User: The target is a DUF3168 domain-containing protein, possibly just one domain of it: MKSLEVGKEIYSLLNGDARLTTLVENKIYPIIVEKETTYPFIVYKRSNIIPDYTKDFHLKDNVIIDIICVSNDYAQGIEIAEIVRDILEDKRTKDIQSIKLESADEDFIDDAYVQTLSFNLTINK

The starting nanobody is: QLQLVESGGGLVQAGGSMRLSCAASRNLNFYFMGWHRQAPGKQRELVAKIEFGVPNYADSVKGRFTISRDNTKNTVYLQMNSLKVEDTAVYYCAAFVWILGRFYWGQGTQVTVSS

The two are predicted to dock like this:
């Protein structure tokens, strides 16, 4: 699995957890939310801190993925973020050697509580 | 809510330079930022935008205008060089909250380029 496609695997892990999908349904969006979406939902994004034109000498890749949990209720936002952390932190898969939580941050924008979890993924060659 | 305050407009001679600033009332972590302008009798048009650190420009200003942002000051800039009379307009700062899909606008600042 190449680091550019890791978002597909993250989506699969999140969408495969019944606790999470009970709260957000299928509202797990890459980068930009869909029109007319409703709270709560999740946005995920690969960070751009990894140079993209590095040639084929990968010993391993470290990829930063932000999982952005959005709700109009603070406690629900926390619940969603804790479930996301439980799904992803220290997870190993065939293609992902490790997932570490790098930071957690909260914010309030307009009418939405935002919990941002930043994960560092180590990708197997 | 987000407040955007433009400054730096005024009167300038053709061929001159001017820098516009847009101060935001909060950090801009989830925002795309841009500048639009509206000349007398014309529709508002995009001038420049910056999305995930990548600038884009209208053809009419490429090579003359530069958009930048300073996240430590929550401020977005438009450096305007080689100004033409046709650049005369009210310039508006715009923000797009990409995790919510919503736009915010400043009140505008007048730029007048005299021959």
């Amino acid at each position: 699995m190449k680091s550019l496609e890791v978002g597909k695997e993250i989506y699969s892990l999140l969408n495969g957890d019944a606790r999470l999908t009970t709260l957000v349904e299928n509202k797990i969006y890459p980068i930009i939310v869909e029109k007319e979406t409703t709270y709560p939902f999740i946005v995920y994004k690969r960070s751009n801190i990894i140079p993209d034109y590095t040639k084929d000498f990968h010993l391993k890749d470290n990829v930063i993925i932000d999982i952005i949990c959005v709700s109009n209720d603070y406690a629900q936002g926390i619940e969603i973020a804790e479930i996301v952390r439980d799904i992803l932190e220290d997870k190993r898969t065939k293609d992902i050697q490790s997932i570490k939580l790098e930071s957690a941050d909260e914010d309030f924008i307009d009418d939405a509580y935002v919990q941002t979890l930043s994960f560092n993924l180590t990708i197997n060659k | 809510q987000l407040q955007l305050v433009e400054s730096g407009g005024g009167l300038v001679q053709a061929g001159g330079s001017m820098r516009l600033s847009c101060a935001a009332s909060r950090n801009l972590n989830f925002y795309f930022m841009g500048w639009h302008r509206q000349a007398p009798g014309k529709q508002r048009e995009l001038v420049a935008k910056i999305e995930f650190g990548v600038p884009n420009y209208a053809d009419s200003v490429k090579g003359r205008f530069t958009i930048s942002r300073d996240n430590t000051k929550n401020t977005v800039y438009l450096q305007m060089n080689s100004l033409k009379v046709e650049d005369t307009a009210v310039y508006y700062c715009a923000a797009f909250v990409w995790i919510l899909g919503r736009f915010y606008w400043g009140q505008g600042t007048q730029v007048t380029v005299s021959s």

Where do they meet?

Advisor: All structures and binding outcomes here are computed from models of the complex, not measured. Numbering is sequential along each chain, with no antibody scheme. The nanobody's three CDR loops cover a hydrophobic patch that includes Ile68, Ile109 and Val114 on the target's strands. Beside it, the target's Asp107, Asp110 and Asp111 pair with binder arginines. Each step mutates the binder and is compared with the parent, the best design so far.

User: What does R26W do?

Advisor: Arg26 in CDR1 forms a salt bridge with target Asp107, hydrogen-bonds to the Phe108 backbone and rests against Ile109. Predicted affinity falls with the mutation. Tryptophan only grazes Phe108, and the lost polar interactions probably account for the drop.

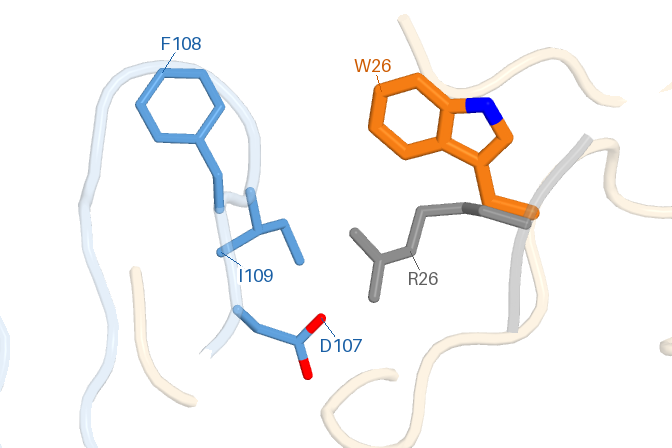
R26W beside target Asp107, Phe108 and Ile109, with the old side chain gray, the new one orange and target residues blue. Here and below, any dashes link polar atoms that lie close in one sampled model; some don't hold up in repeat predictions, and the text doesn't count them.

User: And L100Y?

Advisor: Leu100 in CDR3 lies against target Ile109 and Asp110. Computed binding goes down sharply. The variant has no reliable placement, so crowding by the ring is only a guess.

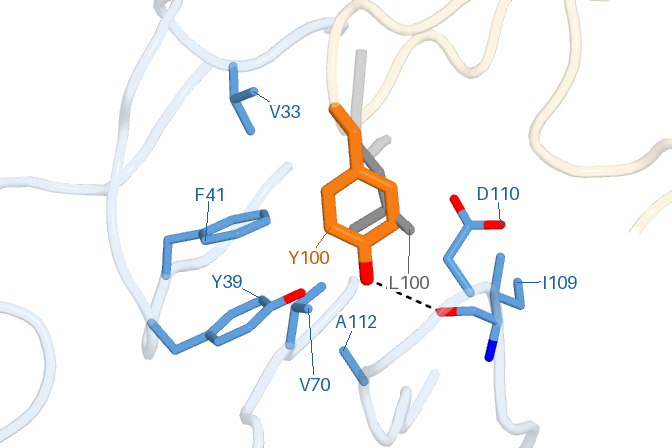
L100Y near target Phe41, Ile109 and Asp110.

User: What about I99Y next door?

Advisor: Ile99 contacts Ile68 and Val114 on the target's strands. Tyrosine is predicted to impair binding severely. Its position is uncertain, but a long, polar-tipped ring may fit this patch poorly.

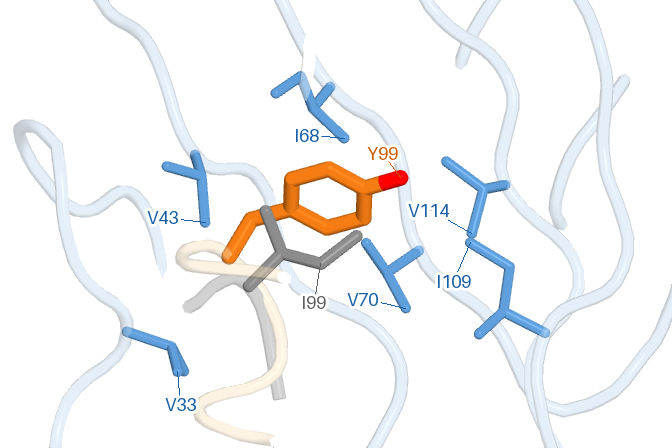
I99Y with target Val43, Ile68 and Val114.

User: How does Y104V fare?

Advisor: Tyr104 in CDR3 touches target Asp110 and hydrogen-bonds to it. Predicted affinity is about the same, and the parent stays. Valine makes no lasting contact, suggesting that the tyrosine's interactions are dispensable.

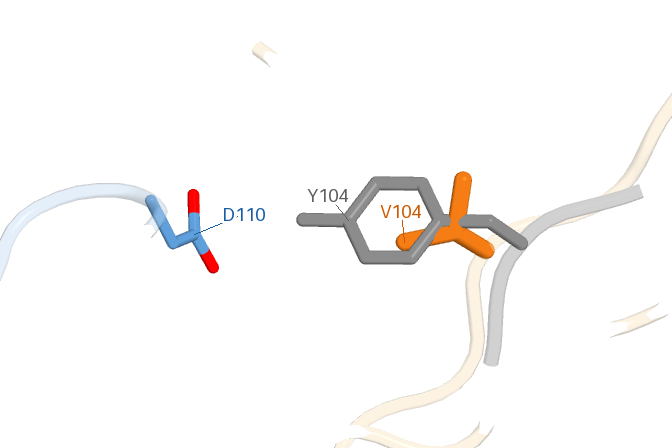
Y104V beside target Asp110.

User: What happens with I99L?

Advisor: This swaps the isoleucine on target Ile68 and Val114 for its isomer. The variant is predicted to bind worse. Leucine keeps both contacts and adds Val43 and Val70, while binder Leu100 loses target Ile109. The different branching may shift the loop.

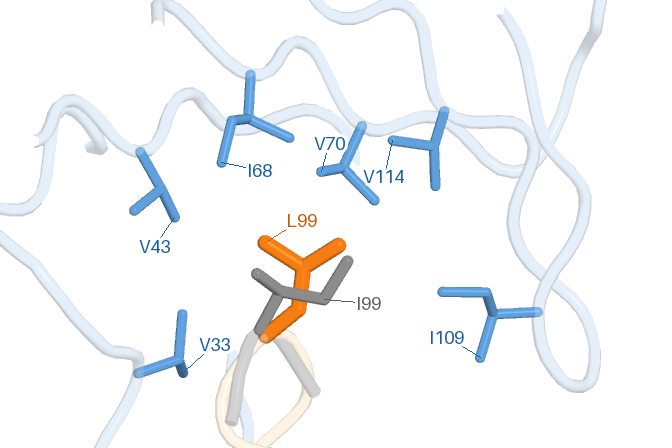
I99L among target Val43, Ile68, Val70 and Val114.

User: And L100F, replacing the leucine on target Ile109 and Asp110?

Advisor: Predicted affinity falls steeply. Phenylalanine keeps those partners and reaches Phe41, Val70 and Ala112, but binder Ile99 loses target Ile68 and Val114, and binder Arg26 loses Ile109. The ring seems to settle in at its neighbors' expense.

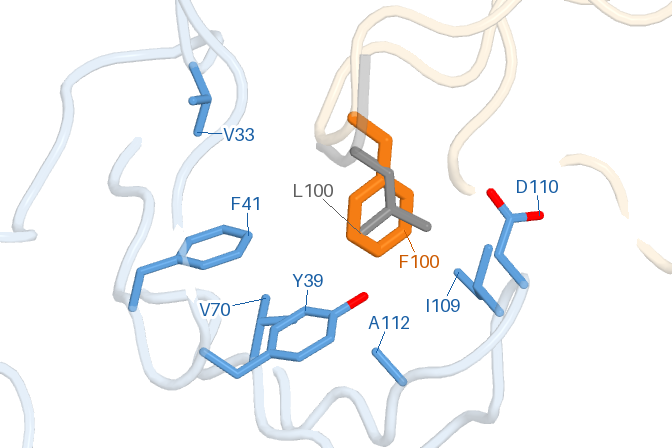
L100F among target Phe41, Val70, Ile109 and Ala112.

User: What does G101S do?

Advisor: Gly101 in CDR3 just brushes Val33 in a target loop. Serine is predicted to improve binding, and this variant becomes the parent. It hydrogen-bonds to the Val33 backbone, and binder Ile99 gains target Val43. The added bond and reduced flexibility may steady CDR3.

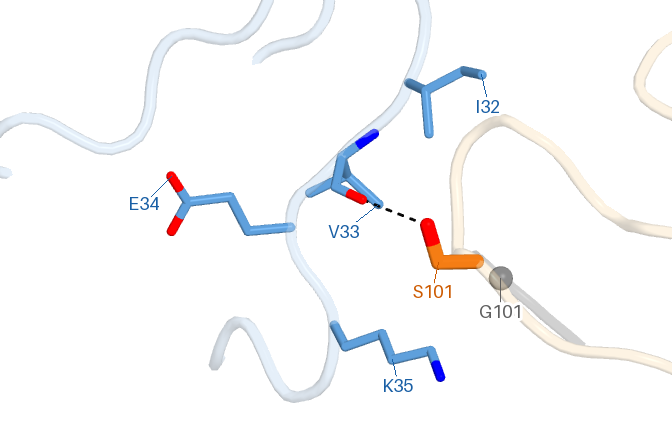
G101S beside target Ile32, Val33 and Glu34.

User: What about W98I?

Advisor: Tryptophan at this CDR3 position spans target Ile31, Lys45 and Ile68. Computed binding goes far down, with no dependable model of the complex. Isoleucine is probably too small to bridge those residues.

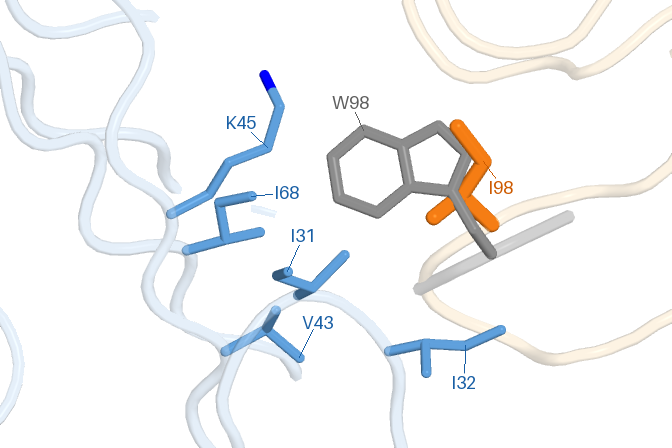
W98I with target Ile31, Lys45 and Ile68.

User: And L100W?

Advisor: In this parent, Leu100 rests on target Asp110. Tryptophan is expected to reduce affinity greatly. Its contacts are unresolved, though excess bulk would agree with the tyrosine and phenylalanine results.

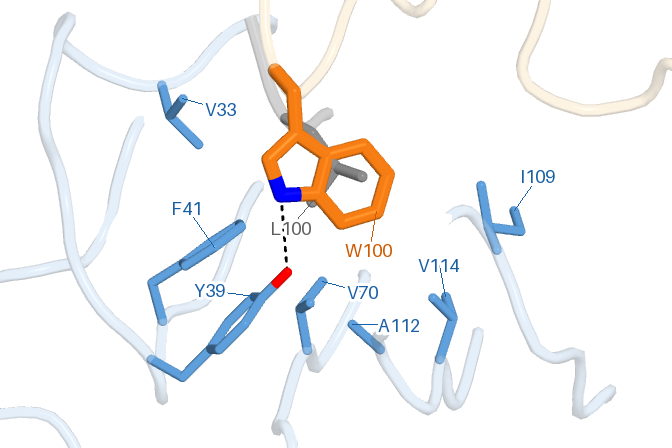
L100W near target Phe41, Val70 and Ile109.

User: How does R26K compare?

Advisor: Arg26 still engages target Asp107, Ile109 and the Phe108 backbone. Predicted affinity falls. Lysine keeps the charge but holds no stable contact, so arginine's flat, hydrogen-bonding guanidinium group likely matters.

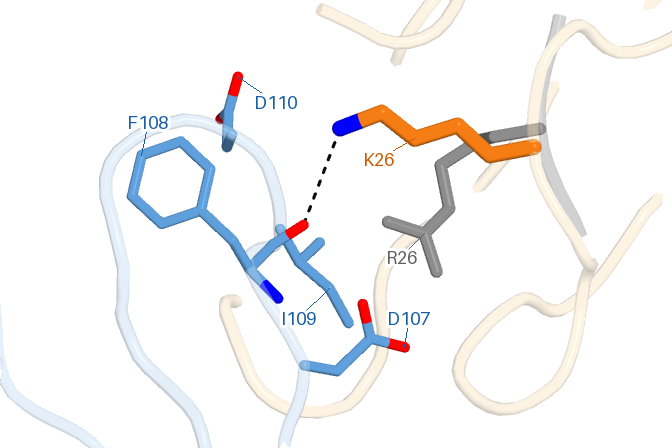
R26K beside target Asp107, Phe108 and Ile109.

User: What about L100H, at the leucine touching target Asp110?

Advisor: It is predicted to bind much worse, and cannot be placed with confidence. Histidine is the smallest ring tried here, so the trouble may be flat, rigid shape as well as size.

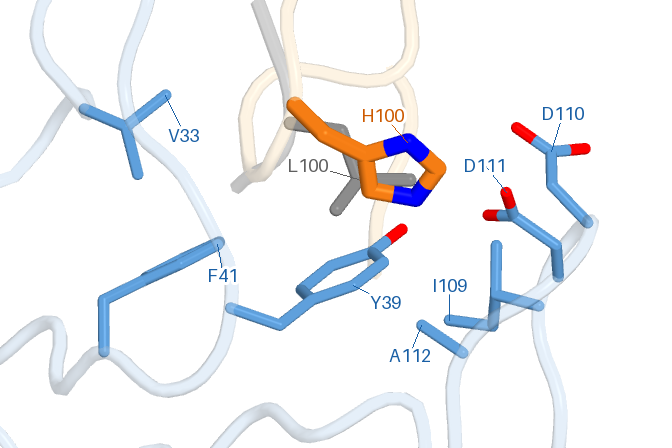
L100H near target Tyr39, Ile109 and Asp110.

User: And F32M?

Advisor: Binder Phe32 in CDR1 only skims target Ile32. Computed binding is essentially unchanged, so the parent is kept. Methionine skims the same residue, and binder Ile99 loses target Val43. Such a light contact apparently tolerates either hydrophobic side chain.

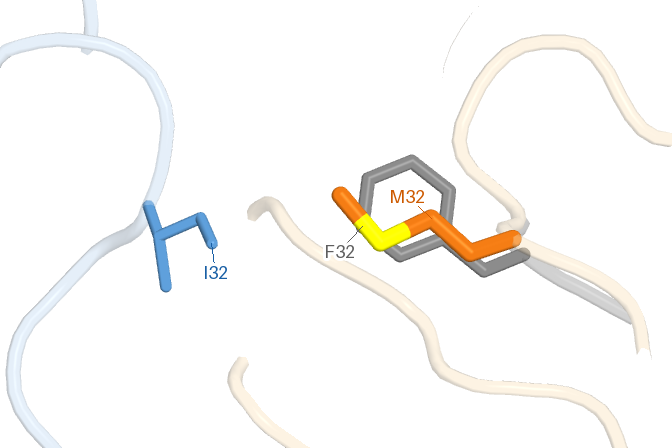
F32M beside target Ile32.

User: What does N56D+S101Y do?

Advisor: Asn56 in CDR2 has no persistent target contact, while Ser101 bonds to the target's Val33 backbone. Predicted affinity rises, and both mutations carry forward. Asp56 also lacks a steady partner, whereas Tyr101 trades the hydrogen bond for packing along target Val33, Glu34 and Lys35. That broader surface could help, but neither mutation is tested alone.

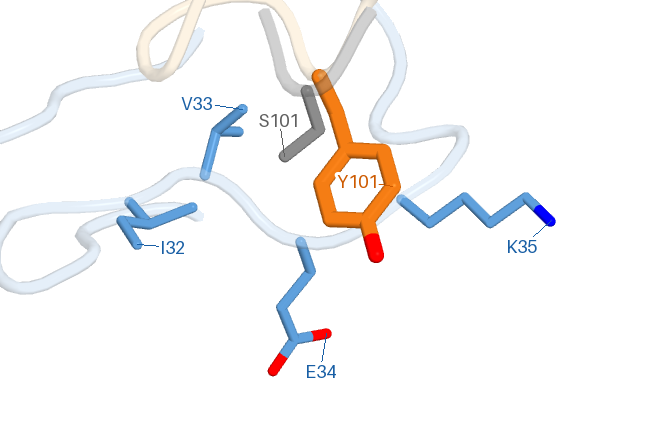
S101Y with target Val33, Glu34 and Lys35.

User: And I99L+Y101I?

Advisor: Ile99 sits on target Ile68 and Val114, and Tyr101 on Val33 through Lys35. The pair is predicted to impair binding heavily, leaving no trustworthy arrangement to inspect. I99L alone is unfavorable in an earlier parent, and removing the ring may add to that, but their shares are unknown.

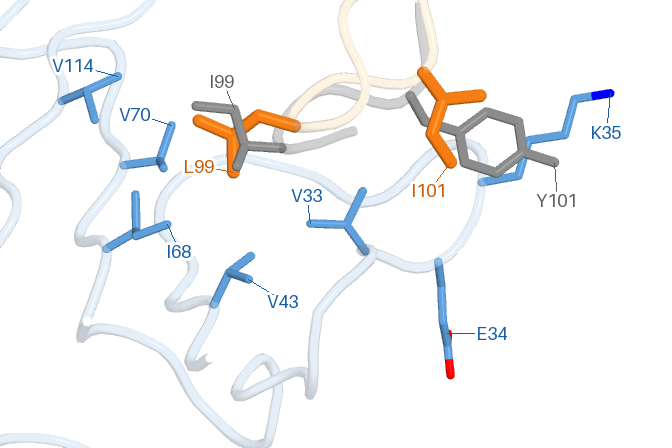
I99L+Y101I with target Val33, Lys35, Ile68 and Val114.

User: What happens with F96V?

Advisor: Phe96 in CDR3 presses against target Ile32. Computed binding goes down markedly. Valine has no steady contact, binder Phe32 loses the packing it has on Ile32 in this parent, and binder Trp98 loses a backbone hydrogen bond to target Val33. Although binder Leu100 gains target Tyr39, the ring appears necessary to brace this side of the interface.

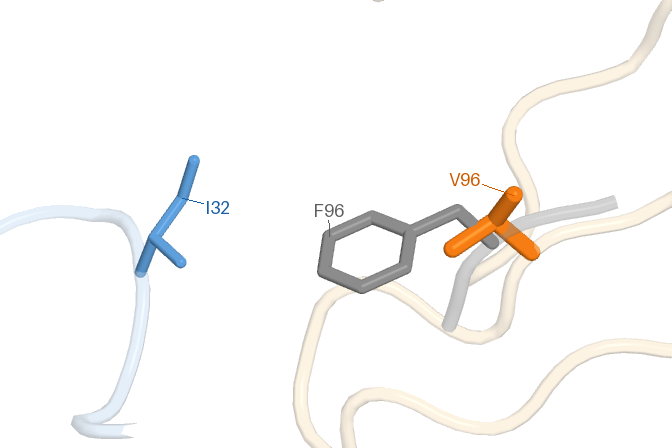
F96V beside target Ile32.

User: How about V97N?

Advisor: Val97 in CDR3 scarcely reaches target Ile109. Asparagine is expected to enhance affinity and joins the parent. It touches Ile109 just as lightly, so its own contacts do not explain the gain. Binder Gln1 and Tyr104 pick up packing against target Asp110, hinting at an indirect effect.

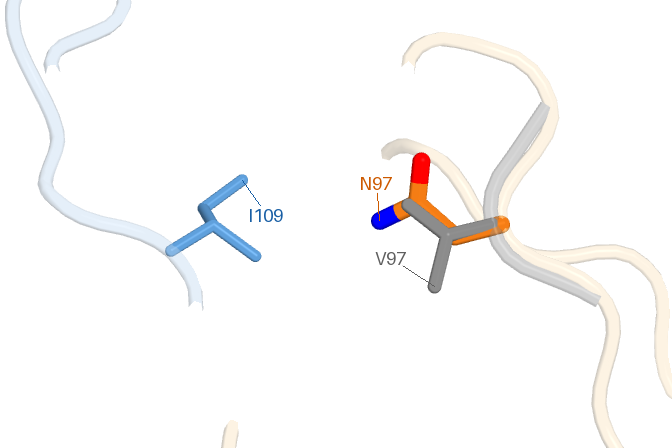
V97N beside target Ile109.

User: What does F30H+F52H do?

Advisor: Phe30 in CDR1 covers target Ile68, Ile109 and Val114, and Phe52 in CDR2 meets Ile31 and Lys45. Predicted affinity falls. Both histidines make only glancing contacts, although binder Tyr101 gains target Ile32. Smaller, more polar rings probably cover these surfaces less well.

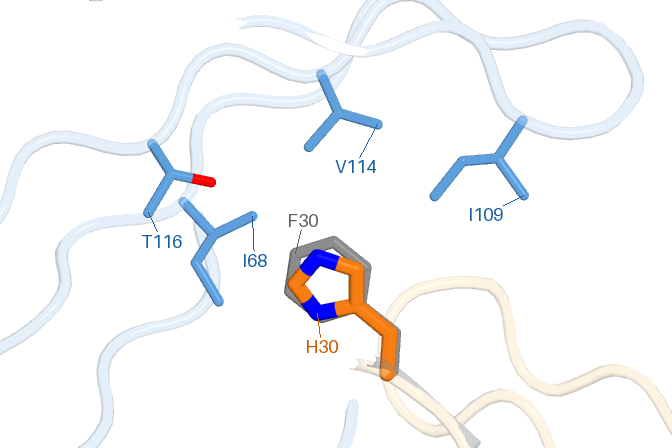
F30H with target Ile68, Ile109 and Val114.

User: And F30H alone?

Advisor: Phe30 starts on the same hydrophobic patch, and the variant is again predicted to bind worse. His30 merely brushes target Ile68, Ile109 and Thr116, and binder Gln1 loses target Asp110. Looser packing likely explains the loss, while the separate effect of F52H remains unknown.

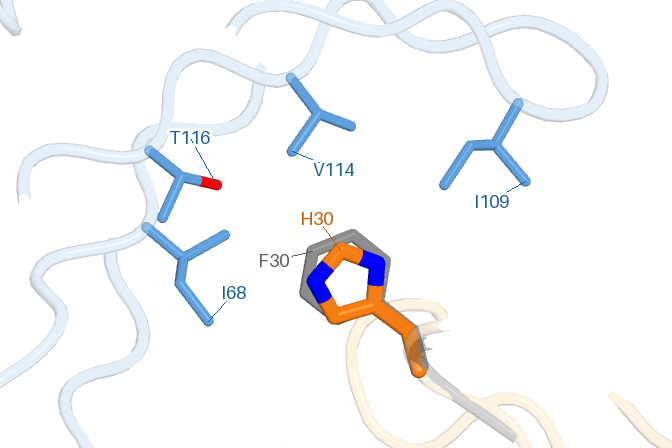
F30H near target Ile68, Ile109 and Thr116.

User: Which design is best overall?

Advisor: The one carrying N56D+V97N+G101Y, which is predicted to bind far better than the start and has a confidently modeled interface: QLQLVESGGGLVQAGGSMRLSCAASRNLNFYFMGWHRQAPGKQRELVAKIEFGVPDYADSVKGRFTISRDNTKNTVYLQMNSLKVEDTAVYYCAAFNWILYRFYWGQGTQVTVSS

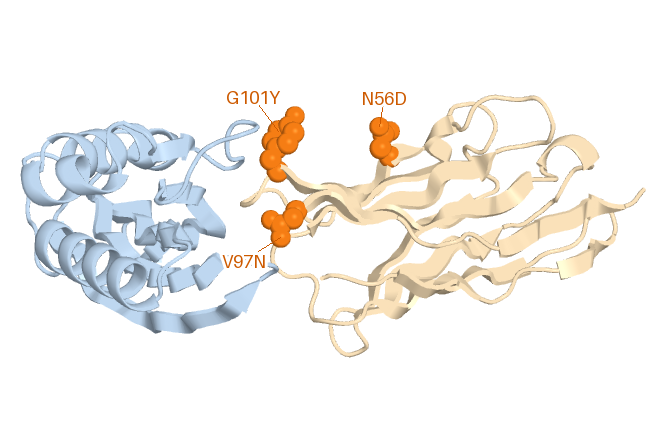
The final complex, with the target pale blue, the binder pale orange and side chains that differ from the start as orange spheres.

User: What does this target want from a binder?

Advisor: The predictions favor closely fitted hydrophobic side chains at the center: binder Phe30 and Ile99 over target Ile68 and Val114, Trp98 across Ile31, Lys45 and Ile68, and Leu100 against Ile109 and Asp110. Along the target loop from Ile31 to Lys35, the best design places aromatic Phe52, Phe96 and Tyr101, with the clearest evidence for Phe96. Asparagine is preferred to valine at binder position 97, for unclear reasons.

At the acidic edge, they favor binder Arg26 against target Asp107. Binder Arg102 pairs with Asp110 and Asp111 but is never varied, while binder positions 32 and 104 tolerate the replacements tried. The predictions argue against aromatic rings at 99 or 100, smaller side chains at 30, 96 or 98, and even the conservative swaps R26K and I99L. Extra contacts at one position are no advantage in these models when they come at the expense of well-seated neighbors.